Mutating a minibinder against a COX assembly mitochondrial protein

Our target is a COX assembly mitochondrial protein from Trebouxiophyceae.

Here is its sequence: MKLPEQHVSRKVEEALLYRLKQKALEECKERAQAYADCCSGRVFSAVWSCREEFKDLNVCLSQHTTPQVLNELKRRWMEAGQPETPKWDALLKNL

And here is the 92-residue minibinder we start from: NKEEAKEALRDIIRMLERIDKILEKIEEPSEELLEDINIIFDQAFVALIYLEVDNPTDKVLELQYIQRNYRKLGPKVLKKIIRMIKEVLAEN

Co-folded model of the target and the binder:
């Protein structure tokens, strides 16, 4: 039986997810740059003006933050001994 | 690029405040409105990540949780989300 989403506390799960999102933004840096460039050129709200650029970014981010990837990060954190100060580079490598 | 993230969050706050007033006047928001709100939350969170790069605060992690569960928690938490975004913005 597998229940990976139930192996860690809510606070730990959110912390792991946040770090995964940081990595995803780095992996999607070209699209993140395109979104940022669109936002910099706007006089008015970027929320609607840069909607297409954000959609492209969000698709890329979704590919790197799947439940399967998060579950693998949870397993790695557990195997490392549930550290309070994780070696994030090592945990996130090759995800 | 913290200053651009701050400006984006200010715009997001204004938009969410307008949506909150709309939600007070309707009983059942449409699926289309709920999807628009989710897009705005996703945009807000990208900006929040740029503000708290190294070590996220408990407040930002709670925001992440509340945003991910917005539909389950219901529209009344929107005021709480707005307040928390304002607090993060004031601290940076």
């Amino acid at each position: 039986m597998k229940l990976p989403e139930q192996h860690v506390s809510r606070k730990v799960e959110e912390a792991l997810l946040y770090r995964l999102k940081q990595k995803a933004l780095e992996e999607c840096k070209e699209r993140a740059q395109a979104y940022a460039d669109c936002c910099s050129g706007r006089v008015f709200s970027a929320v609607w003006s840069c909607r297409e650029e954000f959609k492209d970014l969000n698709v890329c981010l979704s590919q790197h933050t799947t439940p399967q990837v998060l579950n693998e990060l949870k397993r790695r954190w557990m195997e490392a001994g549930q550290p309070e100060t994780p070696k994030w580079d090592a945990l996130l490598k090759n995800l | 690029n913290k200053e651009e993230a701050k400006e984006a969050l200010r715009d997001i706050i204004r938009m969410l405040e307008r949506i909150d007033k709309i939600l007070e006047k309707i009983e059942e928001p449409s699926e289309e409105l709920l999807e628009d709100i989710n897009i705005i939350f996703d945009q807000a969170f990208v900006a929040l990540i740029y503000l708290e790069v190294d070590n996220p605060t408990d407040k930002v992690l709670e925001l992440q949780y509340i945003q991910r569960n917005y539909r389950k928690l219901g529209p009344k938490v929107l005021k709480k989300i707005i307040r928390m975004i304002k607090e993060v913005l004031a601290e940076n």

Every structure and every change in binding that follows is a computed prediction, not a measurement.

Round 1. We begin in the binder's second helix with I49->Y. The isoleucine rests against target Y18, K21, Q22 and L25. This variant is predicted to bind less avidly than the starting design, which remains our incumbent, the best design so far. Tyrosine keeps much the same neighbours and makes a backbone hydrogen bond to target Q22, but binder F45 loses touch with target K21. Perhaps the larger ring crowds this patch.

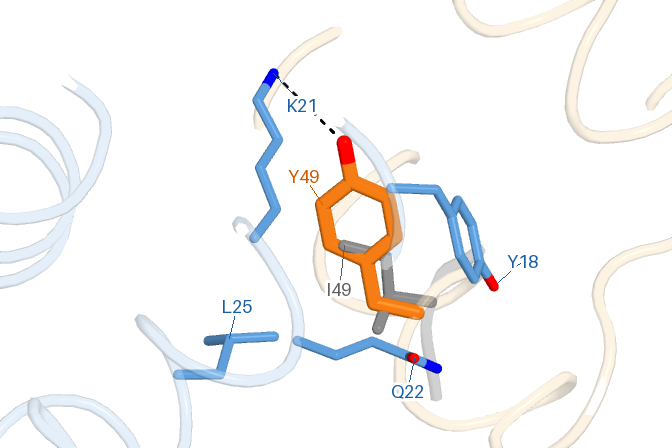
I49->Y beside target Y18, K21, Q22 and L25, with the old side chain in gray, the new one in orange and target residues in blue. These views use one predicted model apiece and draw its polar contacts as dashes; only those that persist from model to model count as bonds in the text.

Round 2. Next is I39->V, also in helix 2, where the isoleucine only grazes target F54. The model reports essentially unaltered binding, and the incumbent stays. Valine brushes target R51 and F54, while binder Y65 loses its hydrogen bond to target R10. With contact this light, trimming a carbon presumably costs little.

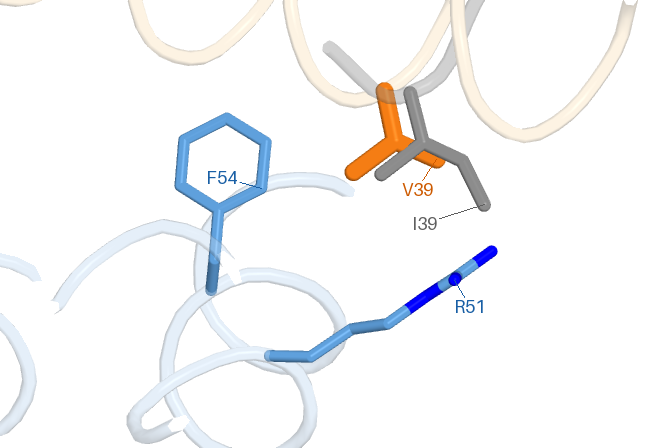
I39->V, with target R51 and F54.

Round 3. Now take a pair, P56->M/D58->Q. The proline, in the loop after binder helix 2, lies against target Y18, and the aspartate, in helix 3, forms a salt bridge with target K11. Relative to the incumbent, the pair is expected to bind worse. Methionine finds no lasting partner, glutamine hardly reaches K11, and the binder loop loses backbone hydrogen bonds to target R19 and Q22. New contacts elsewhere, with target L25 and E13, apparently do not compensate. Either mutation could be responsible.

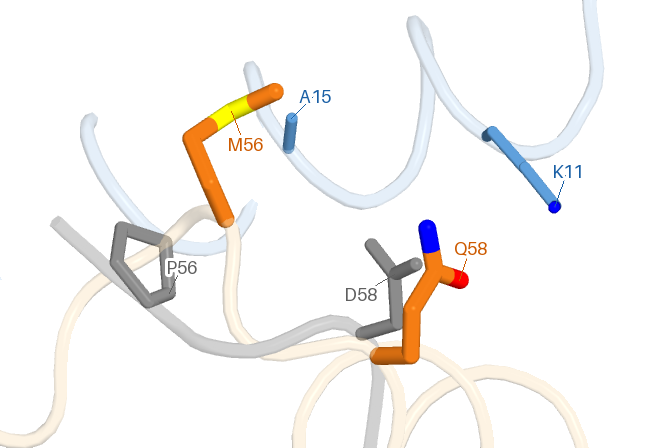
P56->M/D58->Q near target K11 and A15, with the old binder laid onto the new pose.

Round 4. D42->L changes a helix 2 aspartate that sits against target F54. The variant is predicted to bind far less avidly than the incumbent. The model cannot place it reliably, so we have no new contacts to read. Leucine might seem a natural partner for phenylalanine, but target K21 and N58 are also nearby, and this spot may need a polar or acidic group.

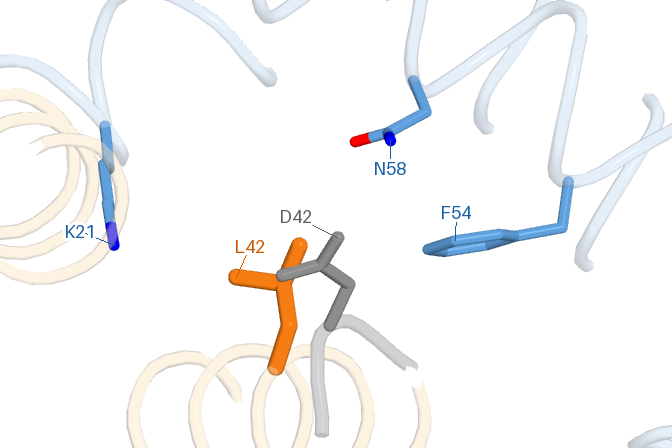
D42->L laid onto the earlier design's pose, with target K21, F54 and N58.

Round 5. We return to the loop proline that leans on target Y18, this time with P56->D alone. The computed result is little change in binding, so we keep proline. Aspartate has no steady partner, and the loop's hydrogen bonds to target R19 and Q22 disappear, while binder V46 and Y50 settle against target L25, possibly offsetting the loss. Proline thus looks replaceable, which casts suspicion on the lost salt bridge in round 3 without proving the case.

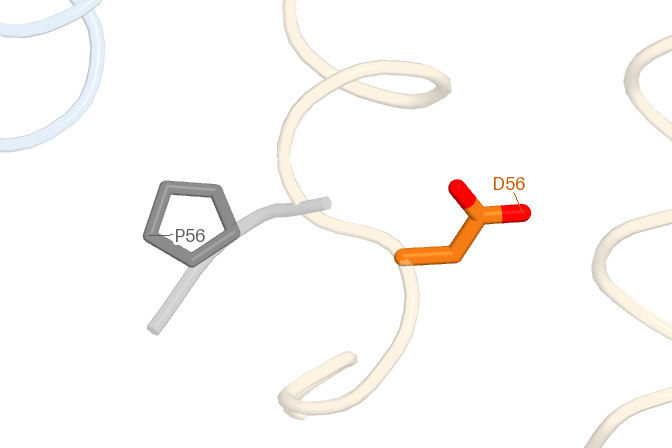
P56->D, with the old binder laid onto the new pose and no target residue close enough to draw.

Round 6. Q43->W replaces a helix 2 glutamine that touches target V47 and F54 and hydrogen-bonds to the backbone of V47. Relative to the incumbent, predicted binding is far worse. Tryptophan reaches target Y35, A46, V47 and F54, but the hydrogen bond is gone and binder V46 comes away from F54. A wider footprint seems a poor exchange for a well-placed polar group.

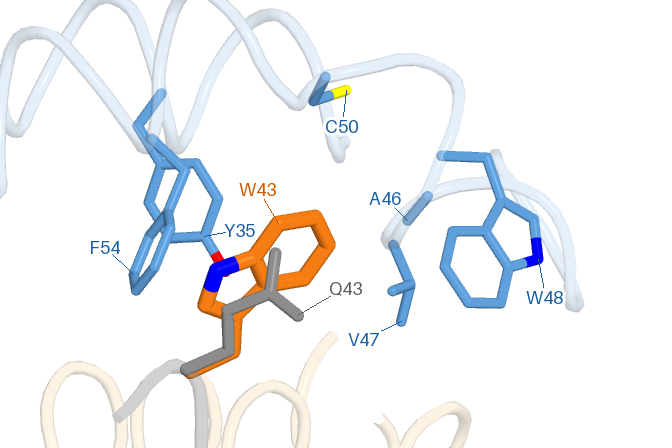
Q43->W among target Y35, A46, V47, W48, C50 and F54.

Round 7. At the end of helix 2 comes E52->I, where the glutamate residue makes a backbone hydrogen bond to target Y18. This variant is expected to bind far less avidly than the incumbent. No dependable bound arrangement emerges, so contacts cannot explain the drop. One possibility is that isoleucine, which branches close to the backbone, disturbs the turn from helix into loop.

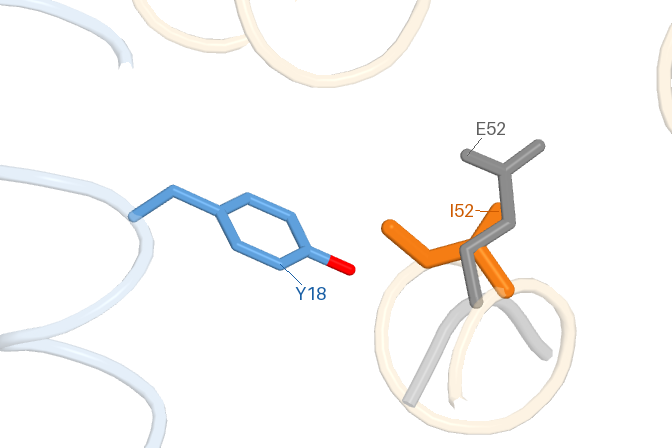
E52->I laid onto the earlier design's pose, beside target Y18.

Round 8. Over in helix 1, E4->L replaces a glutamate that hydrogen-bonds to target S40. The model indicates improved binding, and this variant becomes the incumbent. Leucine nestles against target A36, C39 and S40. Binder D11 also engages target A46 and V47, and binder D42 reaches target N58, although binder Y65 loses its hydrogen bond to target R10. The small, uncharged target residues around the leucine plausibly suit a hydrophobic side chain better than a carboxylate.

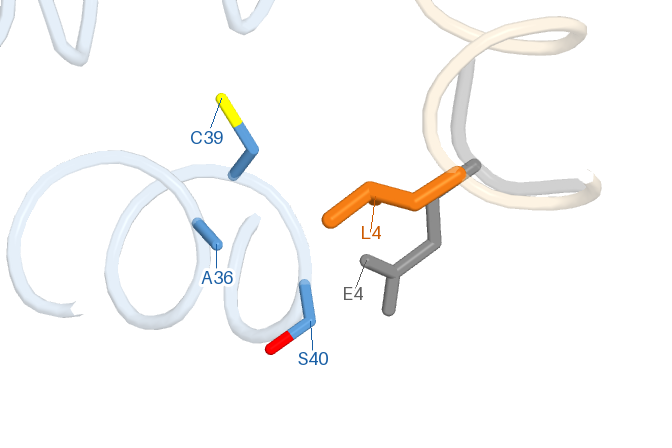
E4->L, with target A36, C39 and S40.

Round 9. Carrying L4 forward, we come to D54->E/P56->L in the binder loop. D54 makes a backbone hydrogen bond to target R19, and P56 touches target Y18. Relative to the incumbent, the pair is predicted to bind worse. Neither new residue holds a contact, and neighbouring loop residues lose hydrogen bonds to target R19 and Q22. Round 5 tolerated similar losses, so they are an incomplete explanation. Here binder Y65 also loses a backbone hydrogen bond to target E14, which may contribute.

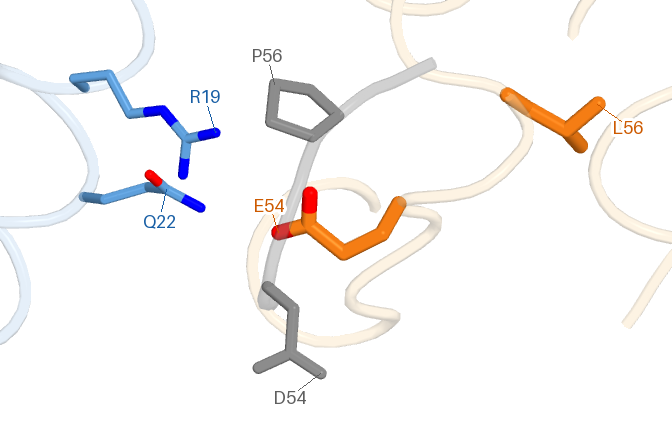
D54->E/P56->L near target R19 and Q22, with the old binder laid onto the new pose.

Round 10. I49->T revisits the helix 2 isoleucine, which now lies against target Y18, K21 and L25. The variant is expected to bind less avidly than the incumbent. Threonine touches target Q22 and L25 but gives up Y18 and K21. Taken with the tyrosine result, this suggests a site fitted to a medium-sized hydrophobic side chain.

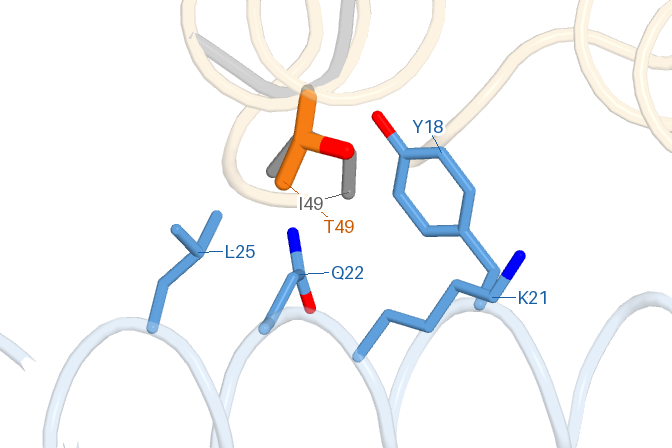
I49->T beside target Y18, K21, Q22 and L25.

Round 11. With E52->M we are back at the end of helix 2 and its backbone hydrogen bond to target Y18. Modelled binding comes out about the same, and glutamate stays. Methionine only skims Y18, and the binder loop loses backbone hydrogen bonds to target R19 and Q22. The charge at position 52 appears dispensable, at least in this incumbent.

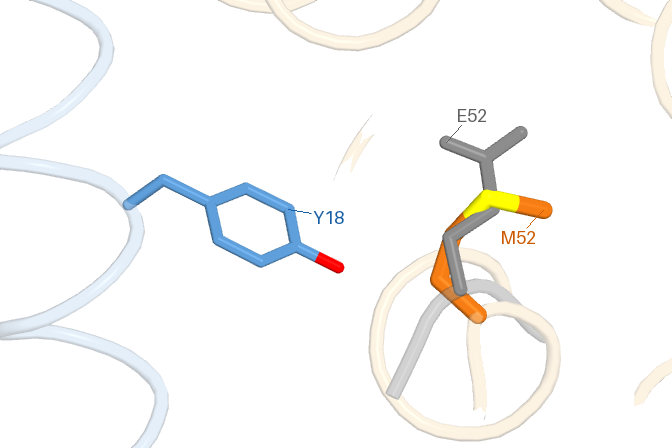
E52->M, with target Y18.

Round 12. Now consider Q43->L in helix 2. In the incumbent, this glutamine hydrogen-bonds to target Y35 and the backbone of target V47, and touches V47 and F54. Against that design, the variant is predicted to bind worse. Leucine contacts the same residues without the hydrogen bonds, and binder L4 lifts off its patch. Both replacements at position 43 remove the amide, so its hydrogen bonding probably helps seat the binder.

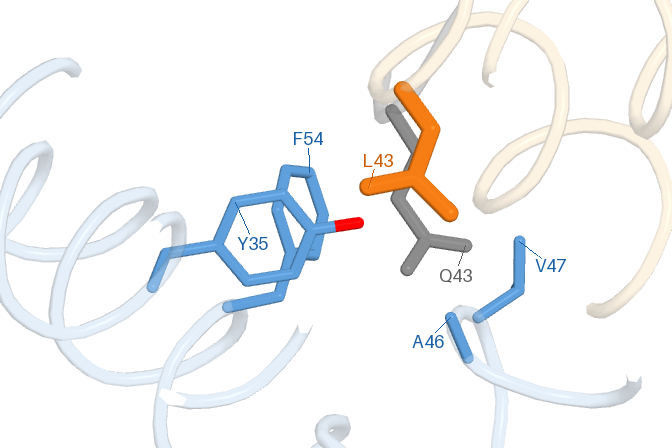
Q43->L among target Y35, A46, V47 and F54.

Round 13. We move to helix 3 for L61->Y/Y65->E. The leucine lies against target E14, A15 and Y18, while binder Y65 touches target R10 and E14 and makes a backbone hydrogen bond to the latter. The pair is expected to bind less avidly than the incumbent. Binder Y61 keeps leucine's partners, and E65 still touches target E14 while forming a salt bridge with R10. However, the loop's hydrogen bonds to target R19 vanish, as does binder L4's contact with target S40. The salt bridge may not repay these losses, though this round cannot separate the mutations.

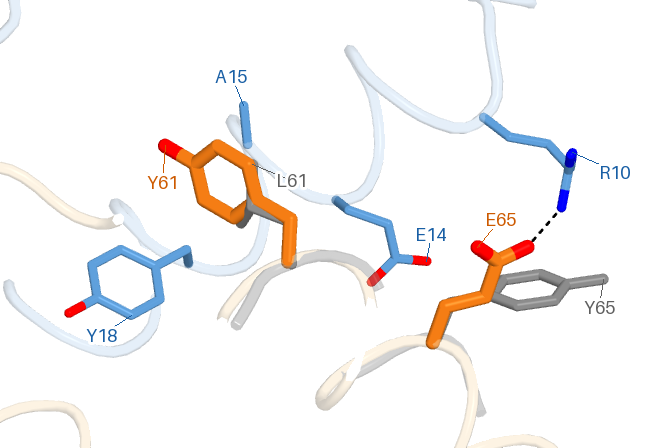
L61->Y/Y65->E, with target R10, E14, A15 and Y18.

Round 14. I49->K/L61->F changes helices 2 and 3 together. Both original residues touch target Y18, the isoleucine also meeting target K21 and L25, and the leucine target E14 and A15. The model points to severely impaired binding and offers no trustworthy placement. A lysine beside target K21 could bring charge repulsion into a hydrophobic contact, but we cannot rule out a part for the phenylalanine.

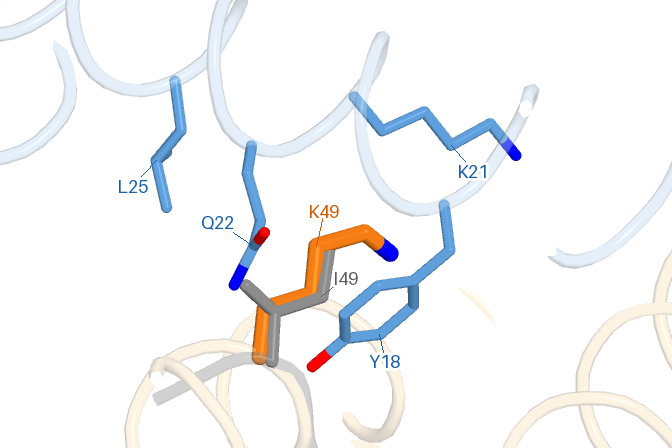
The I49->K mutation, with target Y18, K21, Q22 and L25.

Round 15. E52->F puts a ring at the helix 2 position that makes a backbone hydrogen bond to target Y18. Relative to the incumbent, predicted binding is about the same, so the mutation is not kept. That bond survives, though binder D11 and I12 stop packing against target V47, and binder D42 against target N58. Since methionine and phenylalanine are both tolerated, isoleucine's trouble may be its branching, with the caveat that it was tested before L4 was in place.

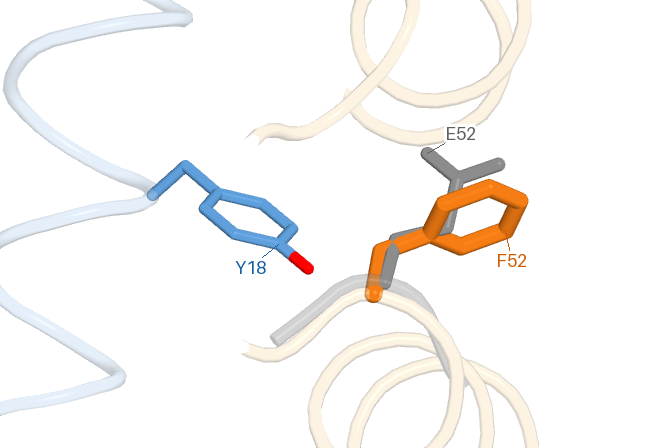
E52->F beside target Y18.

Round 16. F45->D replaces a helix 2 phenylalanine that lies across target Y18 and K21. The variant is predicted to bind more avidly than the incumbent and takes its place. Aspartate forms a salt bridge with K21, and new hydrogen bonds involving backbone link binder D11 to target S45 and binder L48 to target Y18. Pairing with the lysine's charge seems worth more than the ring's packing, perhaps because other binder residues already cover Y18.

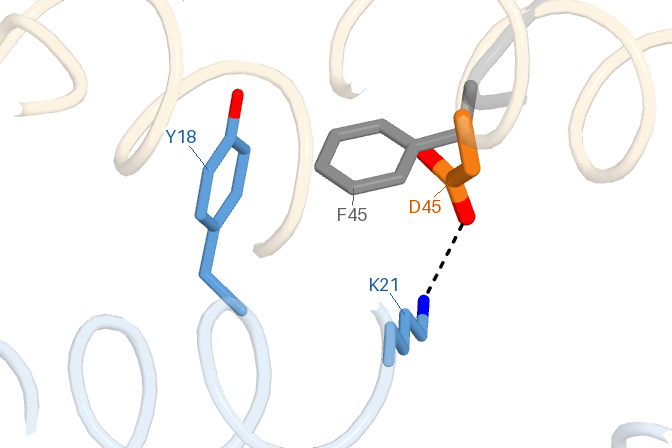
F45->D, with target Y18 and K21.

Round 17. On top of L4 and D45 comes A8->V/V53->G. The alanine, in helix 1, just brushes target V47, and the loop valine makes a backbone hydrogen bond to target Q22. Computed binding improves, and both mutations enter the incumbent. Binder V8 meets target C39, and binder G53 makes backbone hydrogen bonds to target Y18 and Q22. Binder D54 adds a salt bridge to target R19 and a hydrogen bond to Q22, and binder R68 pairs with target E13. The hydrogen bonds gained in round 16 go, along with binder M15's contact with target W48. Valine may fill space while glycine lets the loop settle, but we cannot divide the credit.

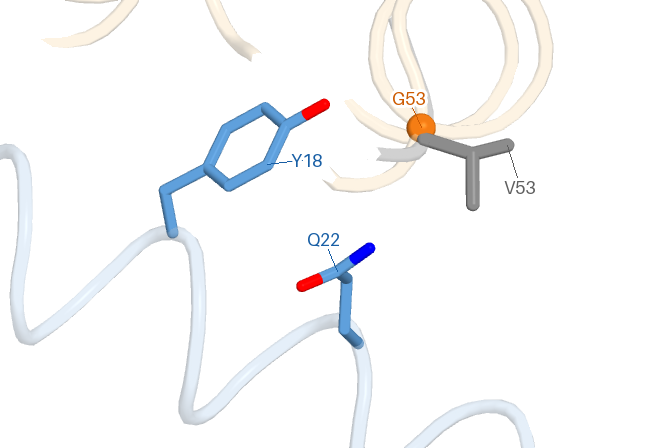
The V53->G mutation, with target Y18 and Q22.

Round 18. L61->Y now appears alone, replacing the helix 3 leucine that touches target E14, A15 and Y18. Relative to the incumbent, it is expected to bind about equally well, and leucine stays. Tyrosine keeps those partners and adds target K11 without evident benefit. That points to Y65->E as the likelier problem in round 13, although the surrounding design has since changed.

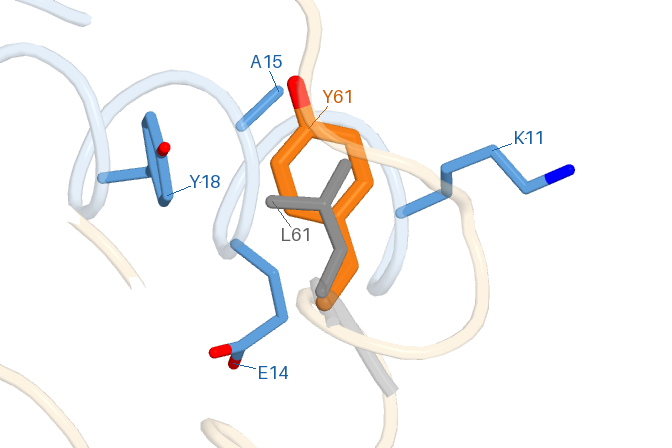
L61->Y among target K11, E14, A15 and Y18.

The best design overall is therefore the one from round 17, carrying E4->L/A8->V/F45->D/V53->G. It is predicted to bind far better than the starting design, and its interface is modelled with confidence.

Here is its sequence: NKELAKEVLRDIIRMLERIDKILEKIEEPSEELLEDINIIFDQADVALIYLEGDNPTDKVLELQYIQRNYRKLGPKVLKKIIRMIKEVLAEN

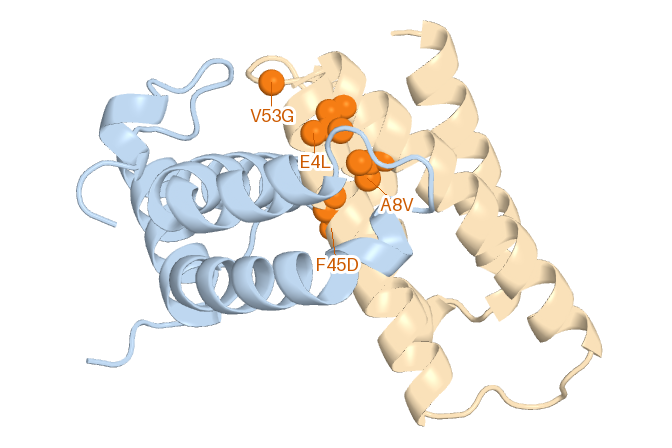
The whole final complex, with the target in pale blue, the binder in pale orange and the side chains that differ from the start as orange spheres.

So what does this target want from a binder? On helix 1, the predictions favor hydrophobic leucine at position 4, against target A36, C39 and S40. Binder V8 shares that patch, and binder D11 hydrogen-bonds to the backbone of target A46 and V47. On helix 2, they favor aspartate at 42 beside target F54 and N58, glutamine at 43 to bond with target Y35 and V47, an acid at 45 facing target K21, and isoleucine at 49 against target Y18, K21 and L25.

In the loop, the favored design has glycine at 53, tested only alongside V8, and aspartate at 54 paired with target R19. Helix 3 covers target Y18 with V60, L61 and Q64, lays Y65 against target R10 and E14, and matches charges, with binder D58 opposite target K11 and binder R68 opposite target E13 and E14.

The predictions leave room for valine at binder position 39, methionine or phenylalanine at 52, aspartate at 56 and tyrosine at 61. They argue against hydrophobic replacements at 42 and 43, bulkier or more polar residues at 49, and isoleucine at 52. More tentatively, since the evidence comes from paired mutations, they favor leaving binder D54, D58 and Y65 as they are.